User: How can a small protein grip a surface that mixes charged side chains, exposed backbone and hydrophobic patches? The site is on RNA 2',3'-cyclic phosphodiesterase, and the binder is a 90-residue minibinder.

Target: MAADRADATGAAGARAPAGSRTIGVAVQVPEPFGGWLQRTRESFGDPLAAAIPTHITLLPPTEVGDDALPGVEHHLTAVAGTERPFWIRLRGTGTFRPVSPVVFVALADGIGDCERLQERVLSGPLARELRFPYHPHVTVAHHLADELMDRAFKELAGYRADFEVRGFSLYEHGRDGVWRPRSEFAFAAAG

Starting binder: GYKFTEEQIEEAKKHIKEELAKKGVKVEVEAEETPFALELKIIKDGVEYYANIYKPTEKRNHDNRPIYDIDDEESKQKLIKDVKQRLGLD

Folding the sequences together gives this model.
């Protein structure tokens, strides 16, 4: 199963070897939606809520050597420079169960833009083949008991948010298990 | 790209209203088409719920992310099951 069927951080359980780090690339869900969704995820008992900002994954957890990181950041700057701001419409919930233990807030619009962006991110130094098609989503429950997963699905069935995406972020997986923004990549100005 | 006809959209809305009415549940249904989905907003007692019908493409026919064909009876029954789950009527 491709990592994009798990939440954005996947199961990056092993600590990266010396001289390397584990990174991820994602669209950060902006305020007031990001914080609210994070607190809501916490309310379902999901321990990852505190470790992972609310996001839509572009690159799942990936090990990169320290000496390769500047080239990765250069690549991401170039990718951002080819993009224009676009809108996302979040509407209600979906689930990857039983294939993957994920409940998420679904996109009703902005899917094609996320797919295009994700394809460009996974090029050059980050090129890789996916085993399954990319599914942009916002995880709100992961690996919880079925009752809690069902609660997340139903409680957010009426959730809506509309926001403009103006860039994306590189995150680094800390030794404490917390993902933190390292770099931000802004899109070209509209027009 | 794939587009839902006006008839398909109105049939989906009607189907939801009629099936829920059989269970004594009255709803309003609004629809908005995007390039990738038919967004259905279902309003029960002033509370909004969303069920998205994703367009039938190879890119979206993977895993448990549902893709419905609203001209097919099996797909219509799956839509009602999905709607009931979202509204807590299952």
């Amino acid at each position: 199963m491709a990592a994009d069927r798990a939440d954005a951080t996947g199961a990056a359980g092993a600590r990266a070897p010396a001289g390397s780090r584990t990174i991820g690339v994602a669209v950060q869900v902006p305020e007031p939606f990001g914080g609210w969704l994070q607190r809501t995820r916490e309310s379902f008992g999901d321990p990852l809520a505190a470790a992972i900002p609310t996001h839509i994954t572009l690159l799942p957890p990936t090990e990169v050597g320290d000496d390769a990181l500047p080239g990765v950041e250069h690549h991401l700057t170039a990718v951002a420079g080819t993009e224009r701001p676009f809108w996302i419409r979040l509407r209600g919930t979906g689930t990857f169960r039983p294939v993957s233990p994920v409940v998420f807030v679904a996109l009703a619009d902005g899917i094609g833009d996320c797919e295009r962006l994700q394809e460009r991110v996974l090029s050059g130094p980050l090129a890789r083949e996916l085993r399954f098609p990319y599914h942009p989503h916002v995880t709100v429950a992961h690996h919880l008991a079925d009752e809690l997963m069902d609660r997340a699905f139903k409680e957010l069935a009426g959730y809506r948010a509309d926001f403009e995406v103006r860039g994306f972020s590189l995150y680094e997986h800390g030794r404490d298990g917390v993902w933190r923004p390292r770099s931000e990549f802004a899109f070209a100005a509209a027009g | 790209g794939y587009k839902f006809t006006e008839e398909q959209i109105e049939e989906a809305k009607k189907h939801i209203k009629e099936e829920l009415a059989k269970k004594g549940v009255k709803v309003e249904v609004e629809a908005e088409e995007t390039p990738f989905a038919l967004e259905l907003k279902i309003i029960k007692d002033g509370v909004e719920y969303y069920a998205n019908i994703y367009k039938p493409t190879e890119k979206r026919n993977h895993d448990n992310r549902p893709i419905y064909d609203i001209d097919d009876e099996e797909s219509k029954q799956k839509l009602i099951k999905d709607v009931k789950q979202r509204l807590g009527l299952d």

Reply: It has to cover nonpolar surface while finding partners for the polar groups it takes out of water. The starting binder meets the site with three strands, nearby loops and a helix. All structures and outcomes here are computed predictions, plausible but untested by experiment.

User: What does the loop pair N64V/R65Y do?

Reply: It is predicted to stabilize the complex, and becomes the running best. Binder Asn64 hydrogen-bonds to the backbone of target Arg97, whereas Val64 rests against target Phe96, Phe104 and His135. Binder Tyr65 touches that histidine, as the arginine does. Covering an aromatic patch probably helps, though neither mutation can be credited alone.

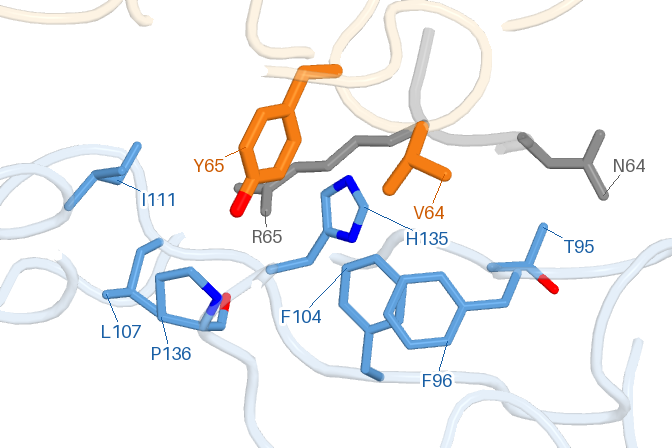
N64V/R65Y near target Phe96, Phe104 and His135, with old side chains gray, new ones orange and target residues blue. In every panel, a dashed line is a polar contact in that particular model; the description keeps to bonds found in a majority of the models.

User: And E48Q/Y65V?

Reply: Predicted binding is essentially unchanged, so the running best stays. Binder position 48, on the third strand, only grazes the target with either side chain. Binder Val65 still meets target His135, which gains binder Tyr54 as a neighbor and loses Val64, perhaps an even trade.

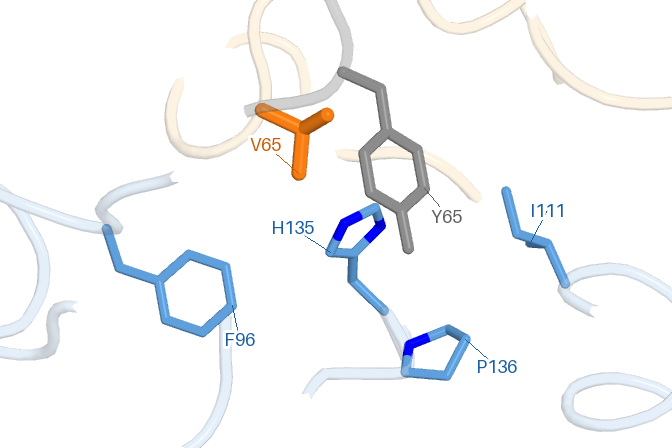
Y65V beside target Phe96, Ile111 and His135.

User: What about D82I/Q85L, in the second helix?

Reply: The predicted effect is strongly negative, and the pair is dropped. Binder Asp82 only brushes target Phe153, and Ile82 has no lasting contact. Binder Leu85 leans on that ring just as Gln85 does. These small differences do not explain the loss.

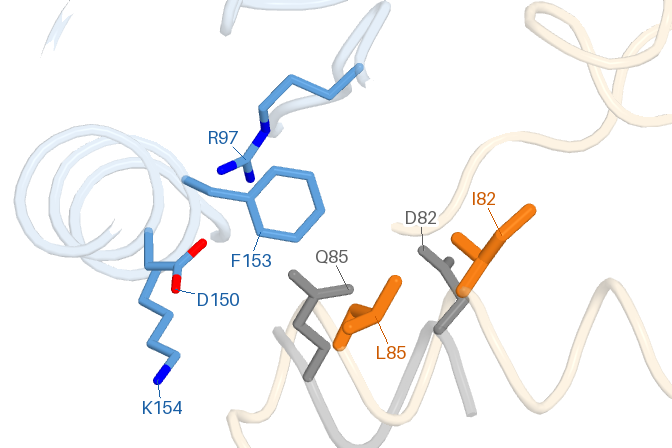
D82I/Q85L near target Asp150, Phe153 and Lys154.

User: How does N52D/Y65T fare?

Reply: It brings a large predicted loss and is discarded. In the running best, binder Asn52 on the third strand hydrogen-bonds to the backbone of target Arg91, and binder Tyr65 lies against target His135. The variant cannot be placed reliably, so its contacts and the cause remain unknown.

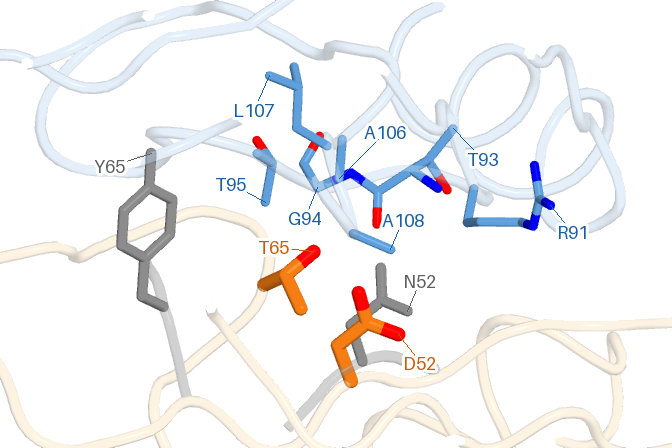
N52D/Y65T laid onto the earlier design's pose, near target Arg91, Thr93 and Ala108.

User: What happens with D82P/R86M?

Reply: The predicted effect is neutral, leaving the running best in place. Binder position 82 stays peripheral. Binder Arg86 hydrogen-bonds to the backbone of target Thr93 and touches target Phe153 and Ala157, while Met86 keeps only the alanine contact. New hydrogen bonds from the binder's loop to target His135 and Pro136 may compensate.

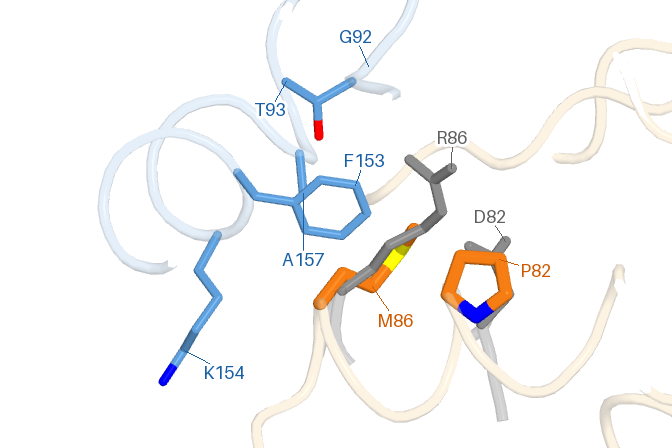
D82P/R86M beside target Thr93, Phe153 and Ala157.

User: And the trial of Y50Q/Y65L?

Reply: It is predicted to destabilize the complex severely, and is not kept. Binder Tyr50, on the third strand, lies across target Arg91, Gly158 and Arg160, hydrogen-bonds to the last, and pairs backbones with target Ala157. The variant sits differently, with binder Gln50 and Leu65 hardly reaching the target. Losing the ring at binder position 50 may remove an anchor, though both mutations could contribute.

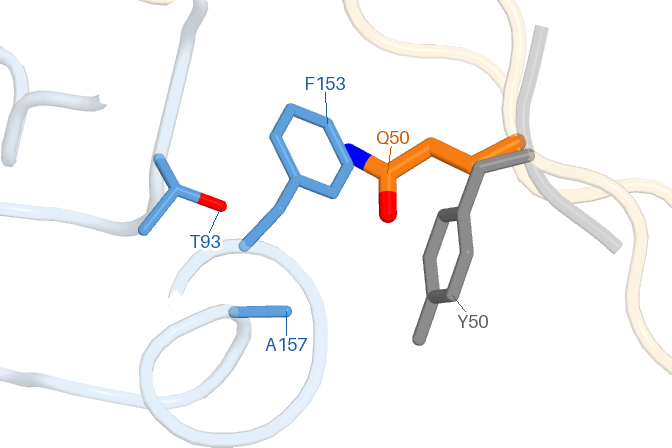
Y50Q near target Thr93, Phe153 and Ala157, with the old binder laid onto the new pose.

User: What does E32L/R86K give?

Reply: A predicted gain, making this the running best. On the binder's first strand, Leu32 gives up the salt bridge from Glu32 to target Arg89. Binder Lys86 reproduces the arginine's contacts with target Thr93, Phe153 and Ala157. Nothing in these contacts accounts for the improvement.

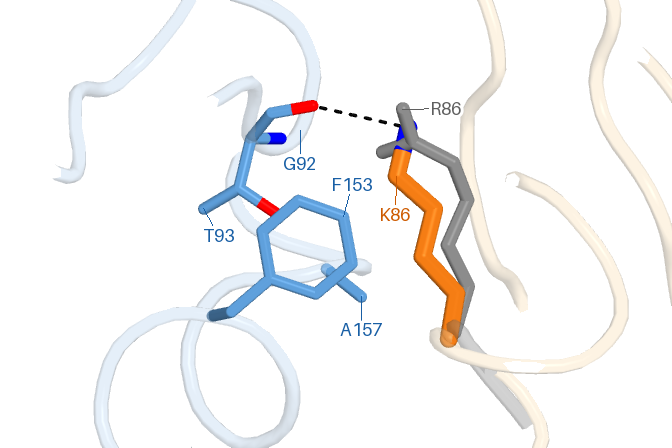
R86K among target Thr93, Phe153 and Ala157.

User: How about R60V/Y65F?

Reply: Predicted binding holds level, and neither mutation is carried forward. Binder Val60 loses the arginine's salt bridge to target Glu115. Binder Tyr65 here contacts target His135 and the Tyr134 backbone, whereas Phe65 settles against target Phe96 and Phe132. The loop's new nonpolar contacts may offset its lost polar ones.

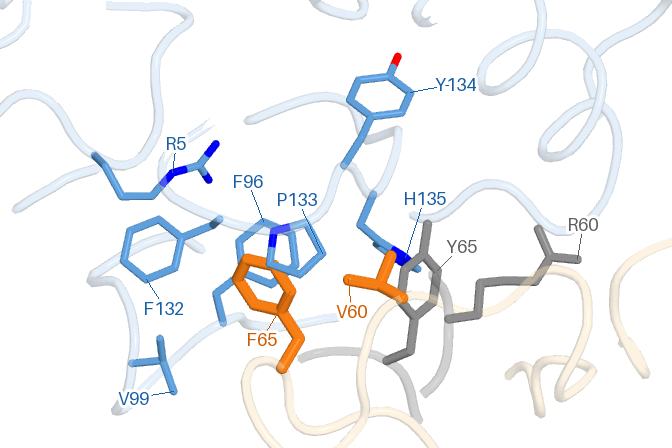
R60V/Y65F near target Phe96, Phe132 and His135, with the old binder laid onto the new pose.

User: What comes of Y50S/Q85H?

Reply: This pair is predicted to diminish binding sharply, so the running best stands. Binder Ser50 retains the backbone bond to target Ala157 and contact with target Arg91, but no longer reaches Gly158 or Arg160 there. Binder His85 still meets target Phe153. The missing tyrosine ring is a likely cause, although the histidine may share the blame.

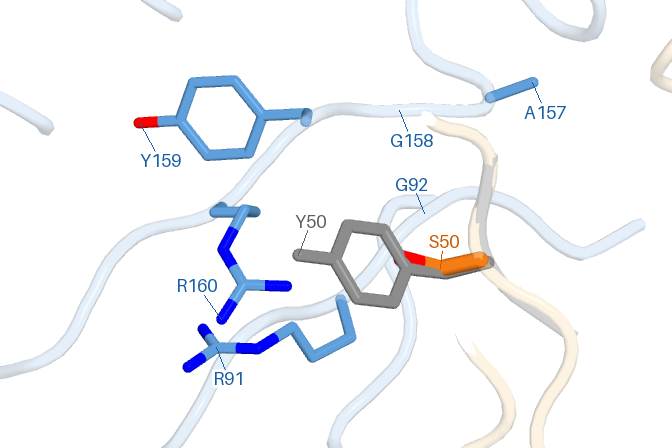
Y50S beside target Arg91, Ala157, Gly158 and Arg160.

User: And L32E/F36D?

Reply: It is predicted to boost binding and becomes the running best. Binder Glu32 restores the salt bridge to target Arg89. In a binder loop, Phe36 rests on target Ile111 and Gly112, whereas Asp36 hydrogen-bonds to the backbone of target Gly110, Ile111 and Gly112. A target helix begins here, and its free amide groups should suit a carboxylate, even with target Asp109 close by. Binder Lys59 also gains a salt bridge to target Glu115. The trial does not separate the two mutations' contributions.

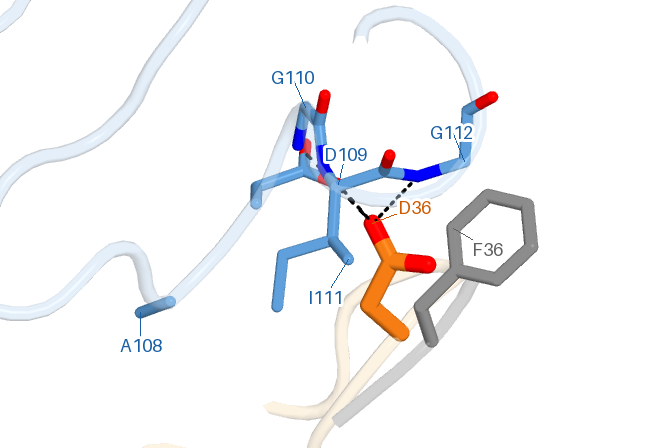
F36D beside target Asp109, Gly110, Ile111 and Gly112.

User: What does E32Q/A37Y do?

Reply: The predicted effect is negative, and it is set aside. Binder Gln32 loses the salt bridge to target Arg89. On the second strand, binder Tyr37 presses against target Ala108, which the alanine only skims. Binder Thr34, Pro35 and Asp36 all shed contacts, suggesting that the added bulk or missing charge unsettles this stretch.

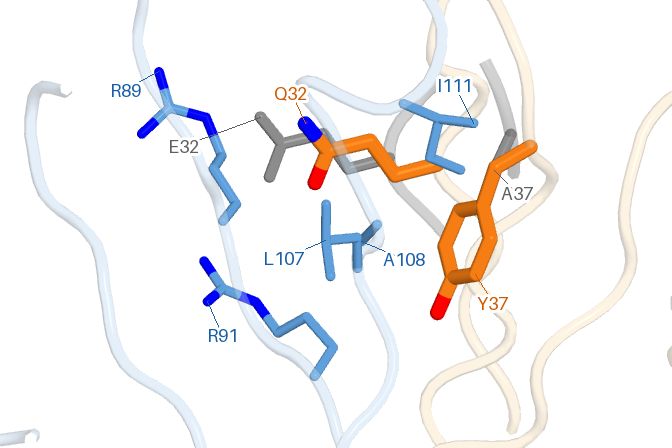
E32Q/A37Y near target Arg89, Arg91 and Ala108.

User: How does N52F/K86Y compare?

Reply: It shows a large predicted loss and is not adopted. Binder Phe52 touches target Arg91, Ala106 and Ala108 but lacks the asparagine's hydrogen bond. Binder Tyr86 still bonds to the target's Thr93 backbone, while leaving its Ala157. Contacts also disappear at binder Thr34, Asp36 and Glu39, so the larger rings may shift the fit.

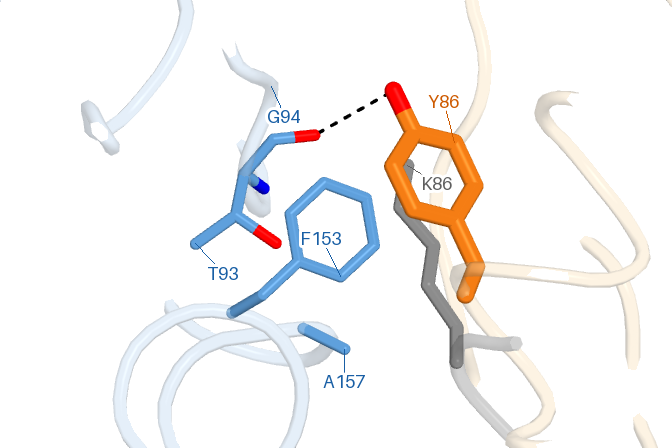
K86Y beside target Thr93, Phe153 and Ala157.

User: What about P35A/N52D?

Reply: No real change is predicted, and the running best remains. Binder Ala35 loosens the proline's contact with target Asp109, and binder Asp52 loses the bond to the target's Arg91 backbone. That bond therefore seems dispensable here, and losing it is unlikely to be the whole explanation for N52D/Y65T or N52F/K86Y.

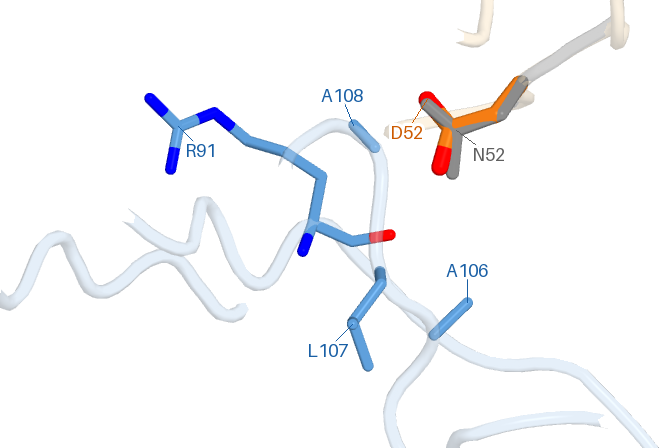
N52D near target Arg91, Ala106 and Ala108.

User: And A37E/K86L?

Reply: The pair is predicted to destabilize the complex greatly, so it is dropped. Binder Leu86 keeps target Phe153 and Ala157 but loses the bond to target Thr93, a loss tolerated with methionine. Binder Glu37 meets target Ala108, and binder Thr34 and Pro35 lose contacts, as with A37Y. Crowding at binder position 37 may therefore contribute.

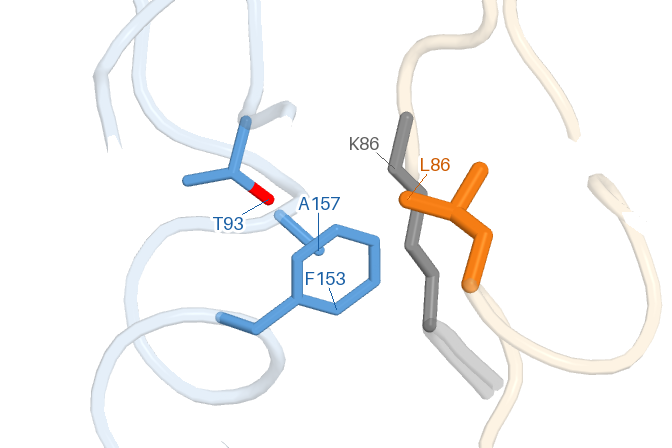
K86L among target Thr93, Phe153 and Ala157.

User: What is the effect of D36E/K59Q?

Reply: The prediction is about even, so the running best is retained. Binder Glu36 keeps the backbone bond to target Gly112 but not the aspartate's others, and binder Gln59 loses the salt bridge to target Glu115. Neither that bridge nor the full set of bonds appears essential.

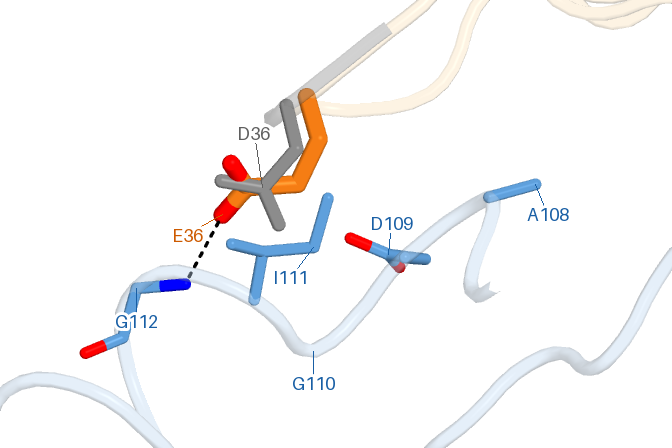
D36E beside target Asp109, Ile111 and Gly112.

User: How does Y50F/V64F fare?

Reply: It leaves predicted binding much the same and is not carried forward. Binder Phe50 preserves the ring contacts and backbone pairing, losing the hydrogen bond to target Arg160, which gains a salt bridge from binder Glu48. This suggests that the ring matters more than the hydroxyl. Binder Phe64 stays on target Phe96 and exchanges target His135 for Val99.

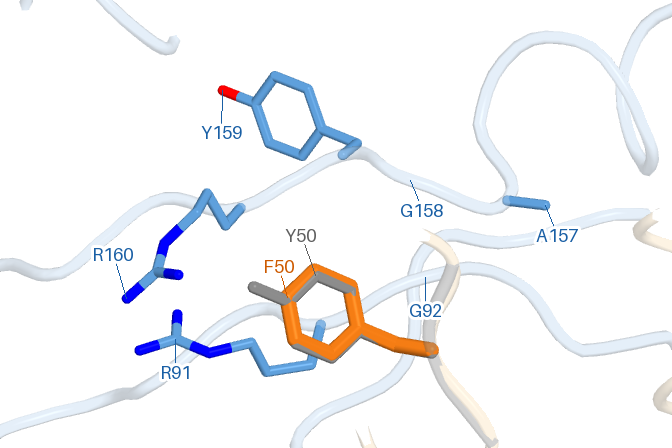
Y50F beside target Arg91, Gly158 and Arg160.

User: Which design is best overall?

Reply: The one from the L32E/F36D trial. It differs from the start by F36D/N64V/R65Y/R86K, together a large predicted gain.

Final binder: GYKFTEEQIEEAKKHIKEELAKKGVKVEVEAEETPDALELKIIKDGVEYYANIYKPTEKRNHDVYPIYDIDDEESKQKLIKDVKQKLGLD

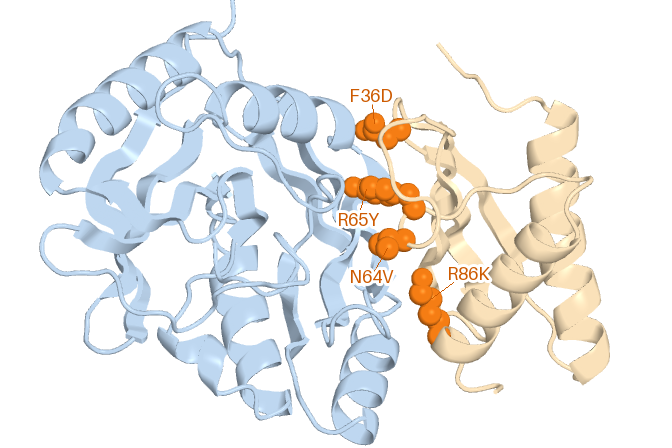
The final complex, with the target pale blue, the binder pale orange and side chains that differ from the start as orange spheres.

User: What does this target want from a binder?

Reply: The predictions favor an aromatic ring at binder position 50, spanning target Arg91, Gly158 and Arg160. They also favor acidic groups: binder Glu32 and Glu39 facing the target's Arg89 and Arg91 patch, and a carboxylate at binder position 36 where the target helix begins. Binder Thr34 and Tyr54 bond to the target's backbone, though neither is varied.

Near target Phe96 and His135, valine or phenylalanine suits binder position 64, and tyrosine, phenylalanine or valine suits position 65. Against target Phe153, the favored binder residues are Gln85 and a long, flexible side chain such as Lys86.

In the binder, the predictions argue against small polar residues at 50, larger residues at 37, replacing Gln85, and rings at 52 and 86 together. Because the mutations come in pairs, each preference for a single position remains an inference.